A phenylalanine sat in a long loop of the target, the SCP2 sterol-binding domain-containing protein from Diaphorobacter, and an antibody Fv was modelled against that loop and the neighbouring strands. Nothing was tested at the bench, so every structure and binding effect here is a model's prediction.

Target sequence: MEQDSLLRIFESIPEHVNRNAHLVHRGRYMNARLKISLADVPYLMEIRDGKIAQLTRTFPLFQTTDLVISAGSDAWAALWEKFPKAGWHDIFALHKRGAMQIEGESQVLFSNLQYLKDVLNTPRLRHGA

Starting Fv: VH: EVKLVESGGGLVKPGGSLKLSCAASGFTIDYYYMSWIRQTPEKRLEWVATITTDGSDAYYPDSVKGRFTISKDNARNTLYLQMSSLRSGDTALYYCTRISARYLALKVWGQGTTVTVSS VL: DVLMTQTPLSLPVSLGDQASISCRSSQSLLSKHGVNVLEWYLQKPGQSPKLLIYKASNRESGVPDRFSGSGSGTDFTLKISRVEAEDLGVYYCFQMLQAPLTFGSGTKLEIK

H: and L: mark the antibody's heavy and light chains, each numbered sequentially, and unprefixed residues belong to the target. The phenylalanine was Phe62, met by CDR-L3. The heavy chain covered Asp40 to Pro42 and Arg57 to Leu61, while CDR-L1 and CDR-L2 reached toward Glu103. Each swap was compared with the baseline, the best design up to that point.

In round 1, L:Ala99Leu was predicted to weaken binding greatly. Both side chains rested against Phe62 from CDR-L3, and L:Met96 now joined in, but H:Tyr59 lost its hydrogen bond to the Leu61 backbone. The extra bulk may have nudged the target loop out of place.

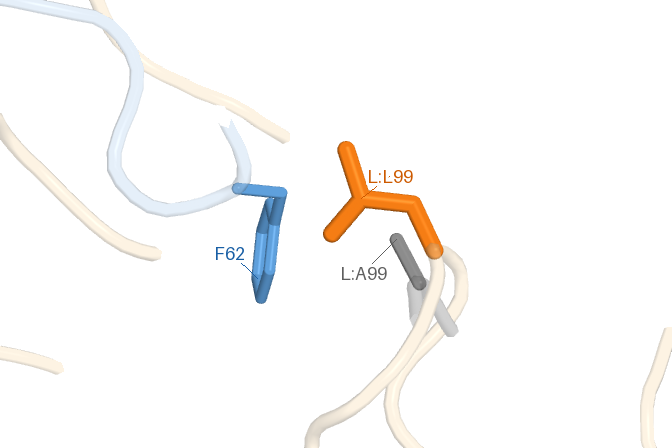
L:Ala99Leu beside Phe62, with the old side chain gray, the new one orange and the target blue. The close-ups each come from a single predicted structure, whose polar contacts are dashed; only those that persist from model to model count as bonds in the text.

With H:Tyr59Trp in round 2, predicted affinity fell. The CDR-H2 tyrosine had lain against Leu61 and hydrogen-bonded to its backbone, whereas tryptophan met only Pro60. H:Ile99 picked up Leu61, but that apparently could not replace a ring bearing a well-placed hydroxyl.

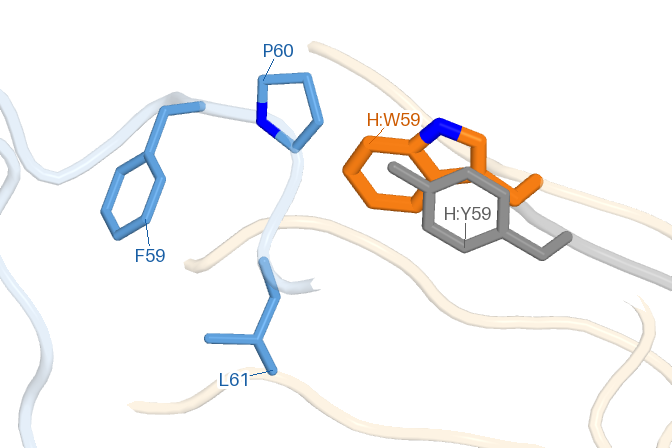
H:Tyr59Trp with Phe59, Pro60 and Leu61.

L:Lys55Leu, in round 3, was expected to reduce affinity. The lysine in CDR-L2 had formed a salt bridge with Glu103, and the shorter, uncharged leucine found no lasting partner. This acidic spot on the strand seemed to reward a positive charge.

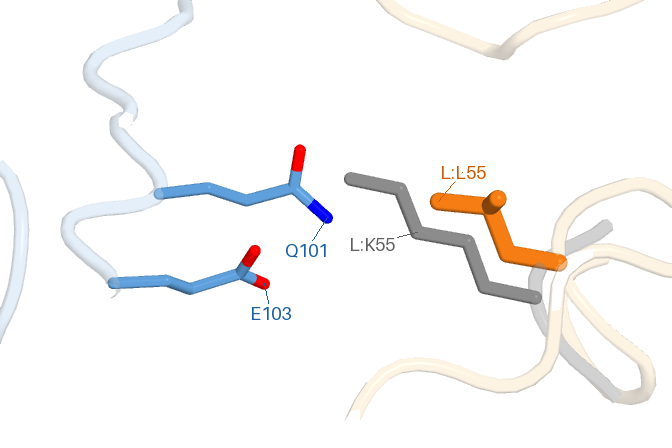
L:Lys55Leu with Gln101 and Glu103.

Round 4 brought H:Ile99Thr, and predicted affinity was lower. This CDR-H3 isoleucine had only grazed Asp40, and threonine made no consistent contact. Gains and losses elsewhere gave no clear explanation, though the isoleucine may have supported its own loop.

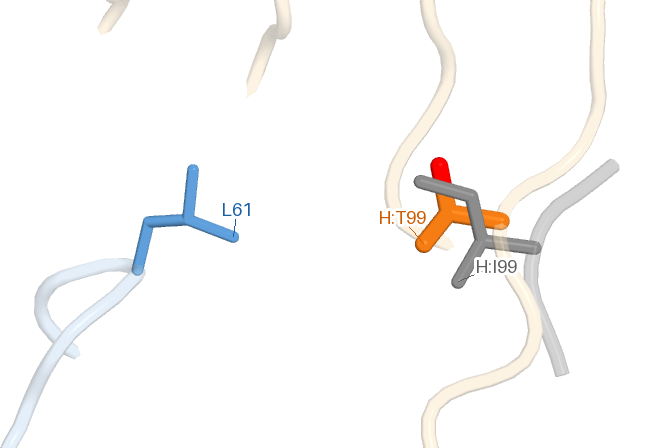
H:Ile99Thr near Leu61.

In round 5, L:His33Phe was predicted to strengthen binding. The CDR-L1 histidine had touched Asp66 and Gly104 and hydrogen-bonded to the Thr65 backbone. Phenylalanine gave up that bond but spread across Asp66, Val68 and Glu103 to Glu105, while L:Lys32 took over the bond to Thr65. Even an acidic patch offers nonpolar surface, here a valine, a glycine and side-chain methylenes, which probably suited the ring. This design became the baseline.

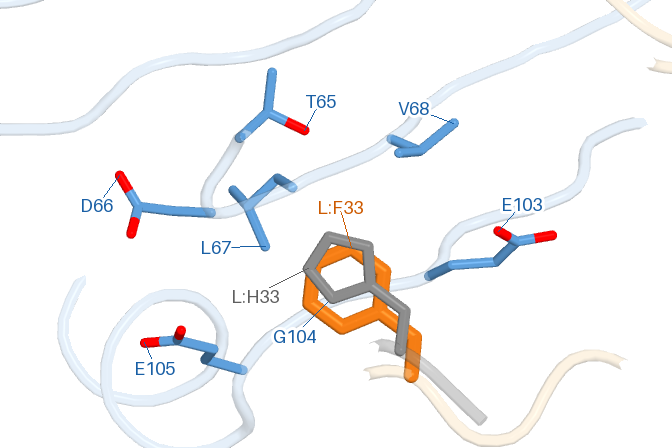
L:His33Phe among Thr65, Asp66, Val68 and Glu103 to Glu105.

Predicted affinity fell steeply with L:Phe33Asp in round 6. Aspartate kept only Val68 from the ring's broad footprint, L:Lys32 lost its bond to Thr65, and H:Tyr59 let go of Leu61. Lost surface and repulsion from the nearby carboxylates were both plausible causes.

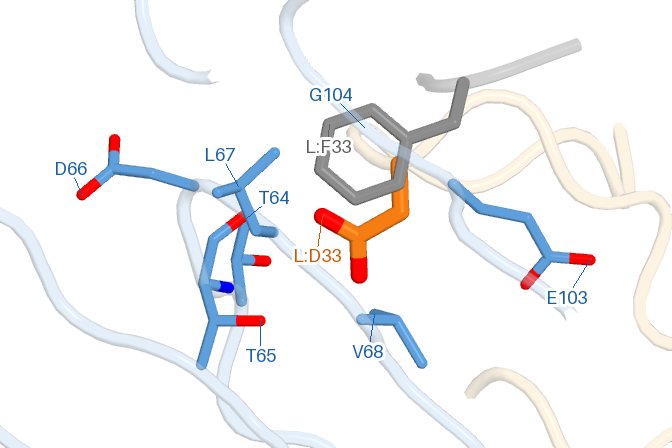
L:Phe33Asp with Asp66, Val68, Glu103 and Gly104.

L:Ala99Tyr, in round 7, left predicted affinity far lower. Tyrosine still met Phe62, as alanine had, but H:Tyr59 lost both its hydrogen bond and its packing with Leu61. Aliphatic and aromatic replacements had now behaved alike, suggesting that this position had little room to spare.

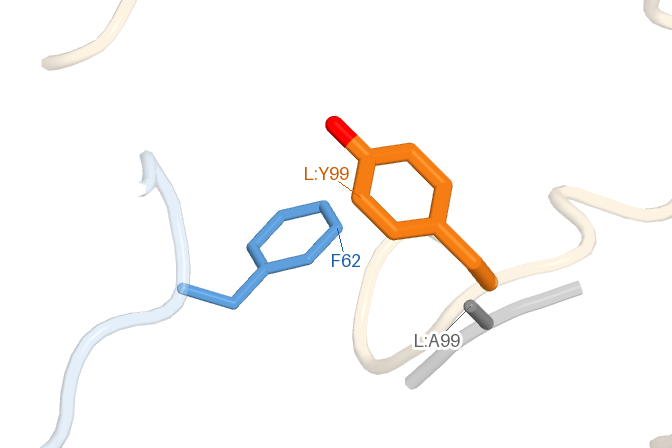
L:Ala99Tyr beside Phe62.

Round 8 tried H:Ile99His, which was expected to reduce affinity sharply. The model could not place the antibody with confidence, so no new contacts could be read. Both polar replacements had fared poorly, consistent with a structural role for the isoleucine but not proof of one.

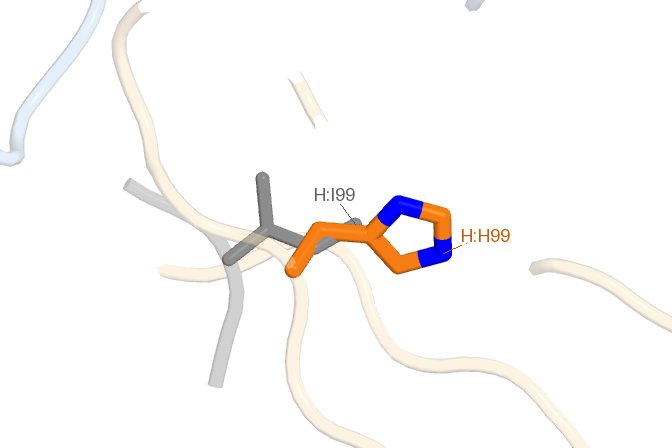
H:Ile99His, with no target residue near enough to draw.

In round 9, L:Leu101Tyr was predicted to weaken binding substantially. The CDR-L3 leucine had nestled against Phe62, which tyrosine merely brushed. H:Tyr59 came away from Leu61 and L:Lys32 lost its bond to Thr65, as though the rigid ring had displaced the loop.

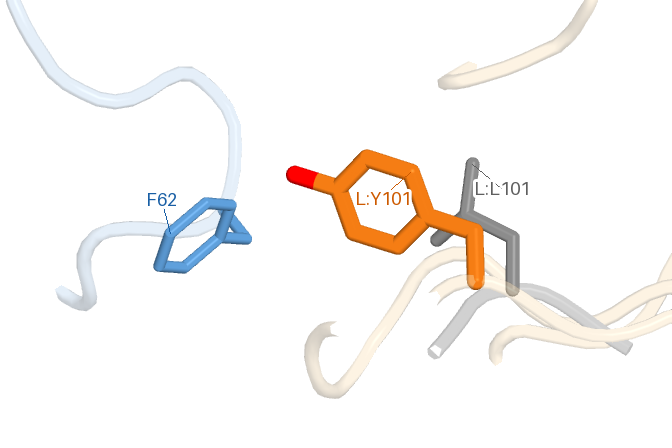
L:Leu101Tyr beside Phe62.

Predicted affinity also fell with L:Leu101Ala in round 10, though less severely. Alanine lost hold of Phe62, and L:Met96 made contact with it instead. H:Tyr59 kept its grip, so the likely cost was simply the missing hydrophobic contact.

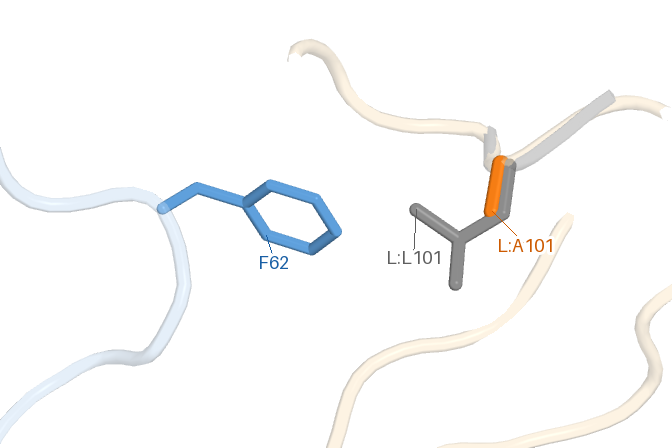
L:Leu101Ala beside Phe62.

For H:Thr52Pro in round 11, predicted affinity was much lower. The CDR-H2 threonine had only skimmed Thr58 and Phe59, and proline had no stable contact. Nearby, H:Asp54 lost its hydrogen bond to Thr58, although H:Asp30 gained a salt bridge with Arg57. Proline restricts the backbone and lacks an amide hydrogen, so it may have distorted CDR-H2.

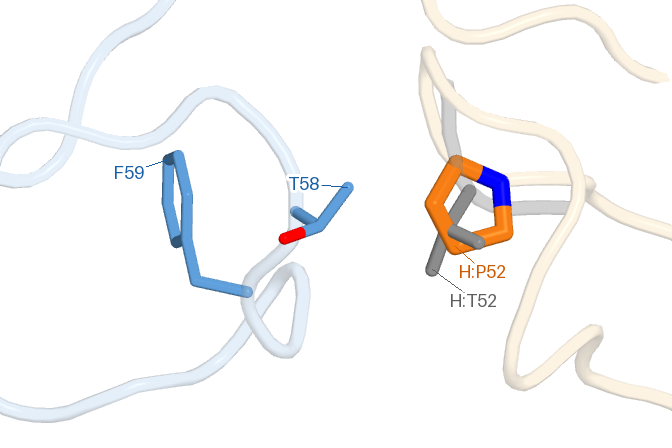
H:Thr52Pro with Thr58 and Phe59.

Round 12 introduced L:Leu101Trp, and predicted affinity dropped a long way. Tryptophan did lie against Phe62, like leucine, but H:Tyr59 again parted from Leu61. With alanine apparently too small and both aromatics too bulky, leucine looked the best fit of those tried.

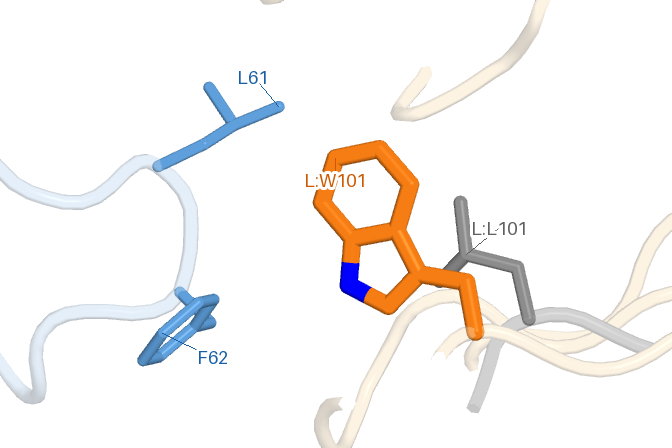
L:Leu101Trp with Leu61 and Phe62.

H:Thr53Ser, in round 13, was expected to reduce affinity greatly. In the baseline, this CDR-H2 threonine pressed against Pro42 and Arg57 and hydrogen-bonded to Thr58 and the Arg57 backbone. Serine retained only a faint touch on Arg57, and H:Tyr59 lost Leu61. The missing methyl group had probably both filled space and oriented the hydroxyl.

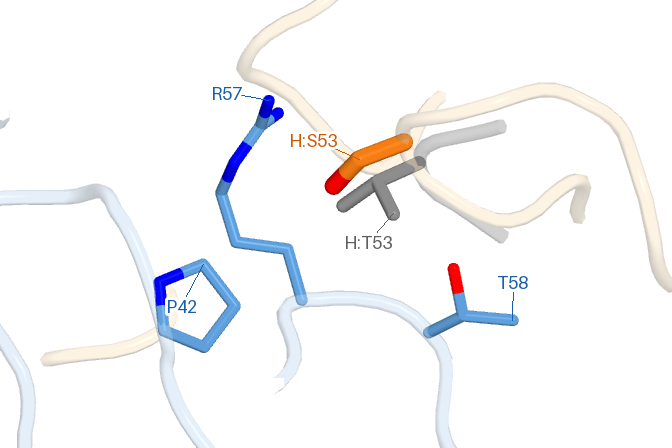
H:Thr53Ser with Pro42, Arg57 and Thr58.

In round 14, L:Gln98Asn was predicted to weaken binding. The CDR-L3 glutamine had just reached Phe62, and the shorter asparagine made no persistent contact. Nothing else shifted, so the contacts explained little of the decline.

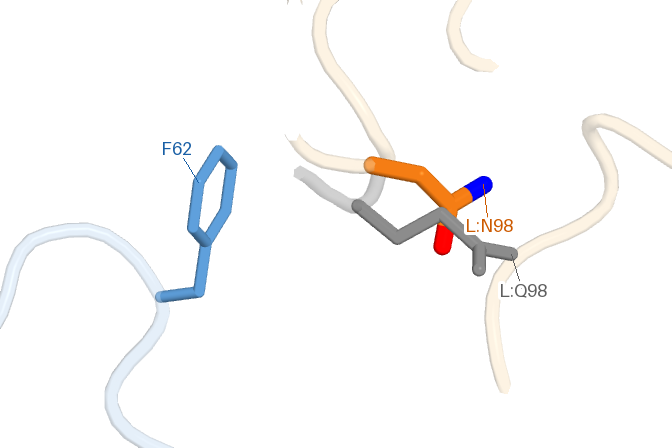
L:Gln98Asn near Phe62.

Predicted affinity fell heavily with H:Tyr33Leu in round 15. The CDR-H1 tyrosine had spanned Pro42 and Leu61 while hydrogen-bonding to the Phe59 backbone. Leucine kept only Pro42, presumably because it had neither the reach nor the hydroxyl to engage the loop.

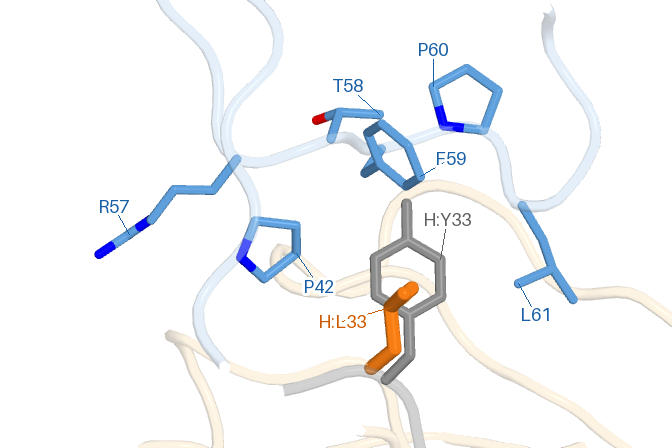
H:Tyr33Leu with Pro42, Phe59 and Leu61.

With H:Asp30Glu in round 16, predicted affinity rose. In the baseline, this CDR-H1 aspartate had hardly reached Arg57, whereas glutamate formed a salt bridge with it, and H:Tyr31 gained contact with Gln3. The extra methylene probably brought the same charge within comfortable range. This swap was carried forward.

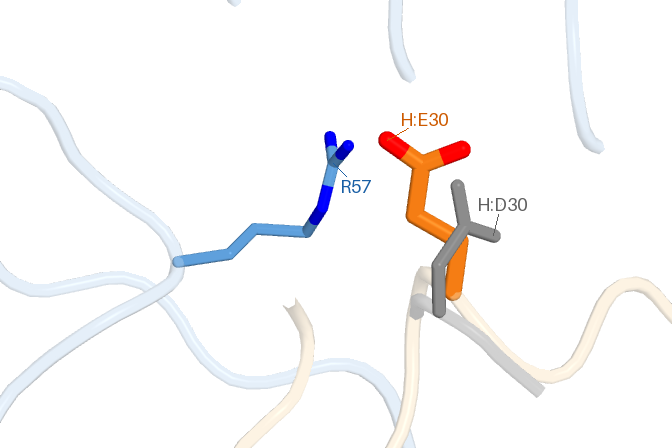
H:Asp30Glu beside Arg57.

The best design overall was therefore H:Asp30Glu/L:His33Phe. Its interface was modelled with confidence, and its predicted affinity was far higher than that of the starting Fv.

Final Fv: VH: EVKLVESGGGLVKPGGSLKLSCAASGFTIEYYYMSWIRQTPEKRLEWVATITTDGSDAYYPDSVKGRFTISKDNARNTLYLQMSSLRSGDTALYYCTRISARYLALKVWGQGTTVTVSS VL: DVLMTQTPLSLPVSLGDQASISCRSSQSLLSKFGVNVLEWYLQKPGQSPKLLIYKASNRESGVPDRFSGSGSGTDFTLKISRVEAEDLGVYYCFQMLQAPLTFGSGTKLEIK

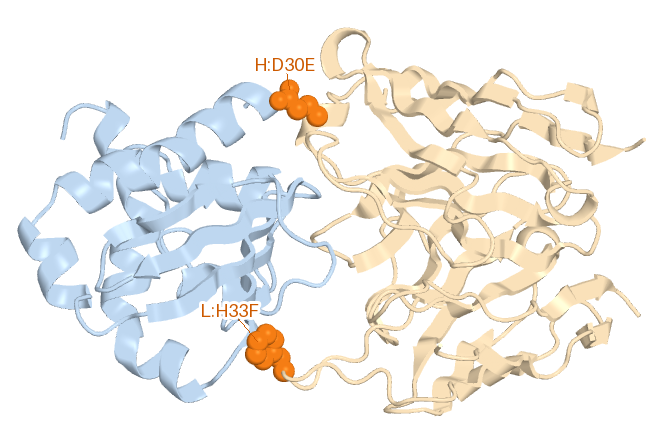
The final complex, with the target pale blue, the antibody pale orange and the changed side chains as orange spheres.

Taken together, the predictions favored a binder that held the target's long loop through side chains of closely matched size. Tyrosines at H:33 and H:59 combined packing on Leu61 with backbone hydrogen bonds, and threonine at H:53 linked Pro42 to Arg57 and Thr58. Phe62 was best served by a small alanine at L:99 and a medium-sized leucine at L:101. Around the edges, the model preferred phenylalanine at L:33 over Val68 and Gly104, lysine at L:55 opposite Glu103, and glutamate at H:30 opposite Arg57. Asp40 was held by H:Arg98, H:Ser100, H:Ala101 and H:Lys107, although no swap tested those positions.

The predictions disfavored added bulk beside Phe62, which repeatedly coincided with H:Tyr59 losing its bond to Leu61, as well as negative charge at L:33 and trimming of side chains that already fitted. They also argued for keeping H:Thr52, H:Ile99 and L:Gln98, whose replacements lowered predicted affinity even though these residues scarcely met the target.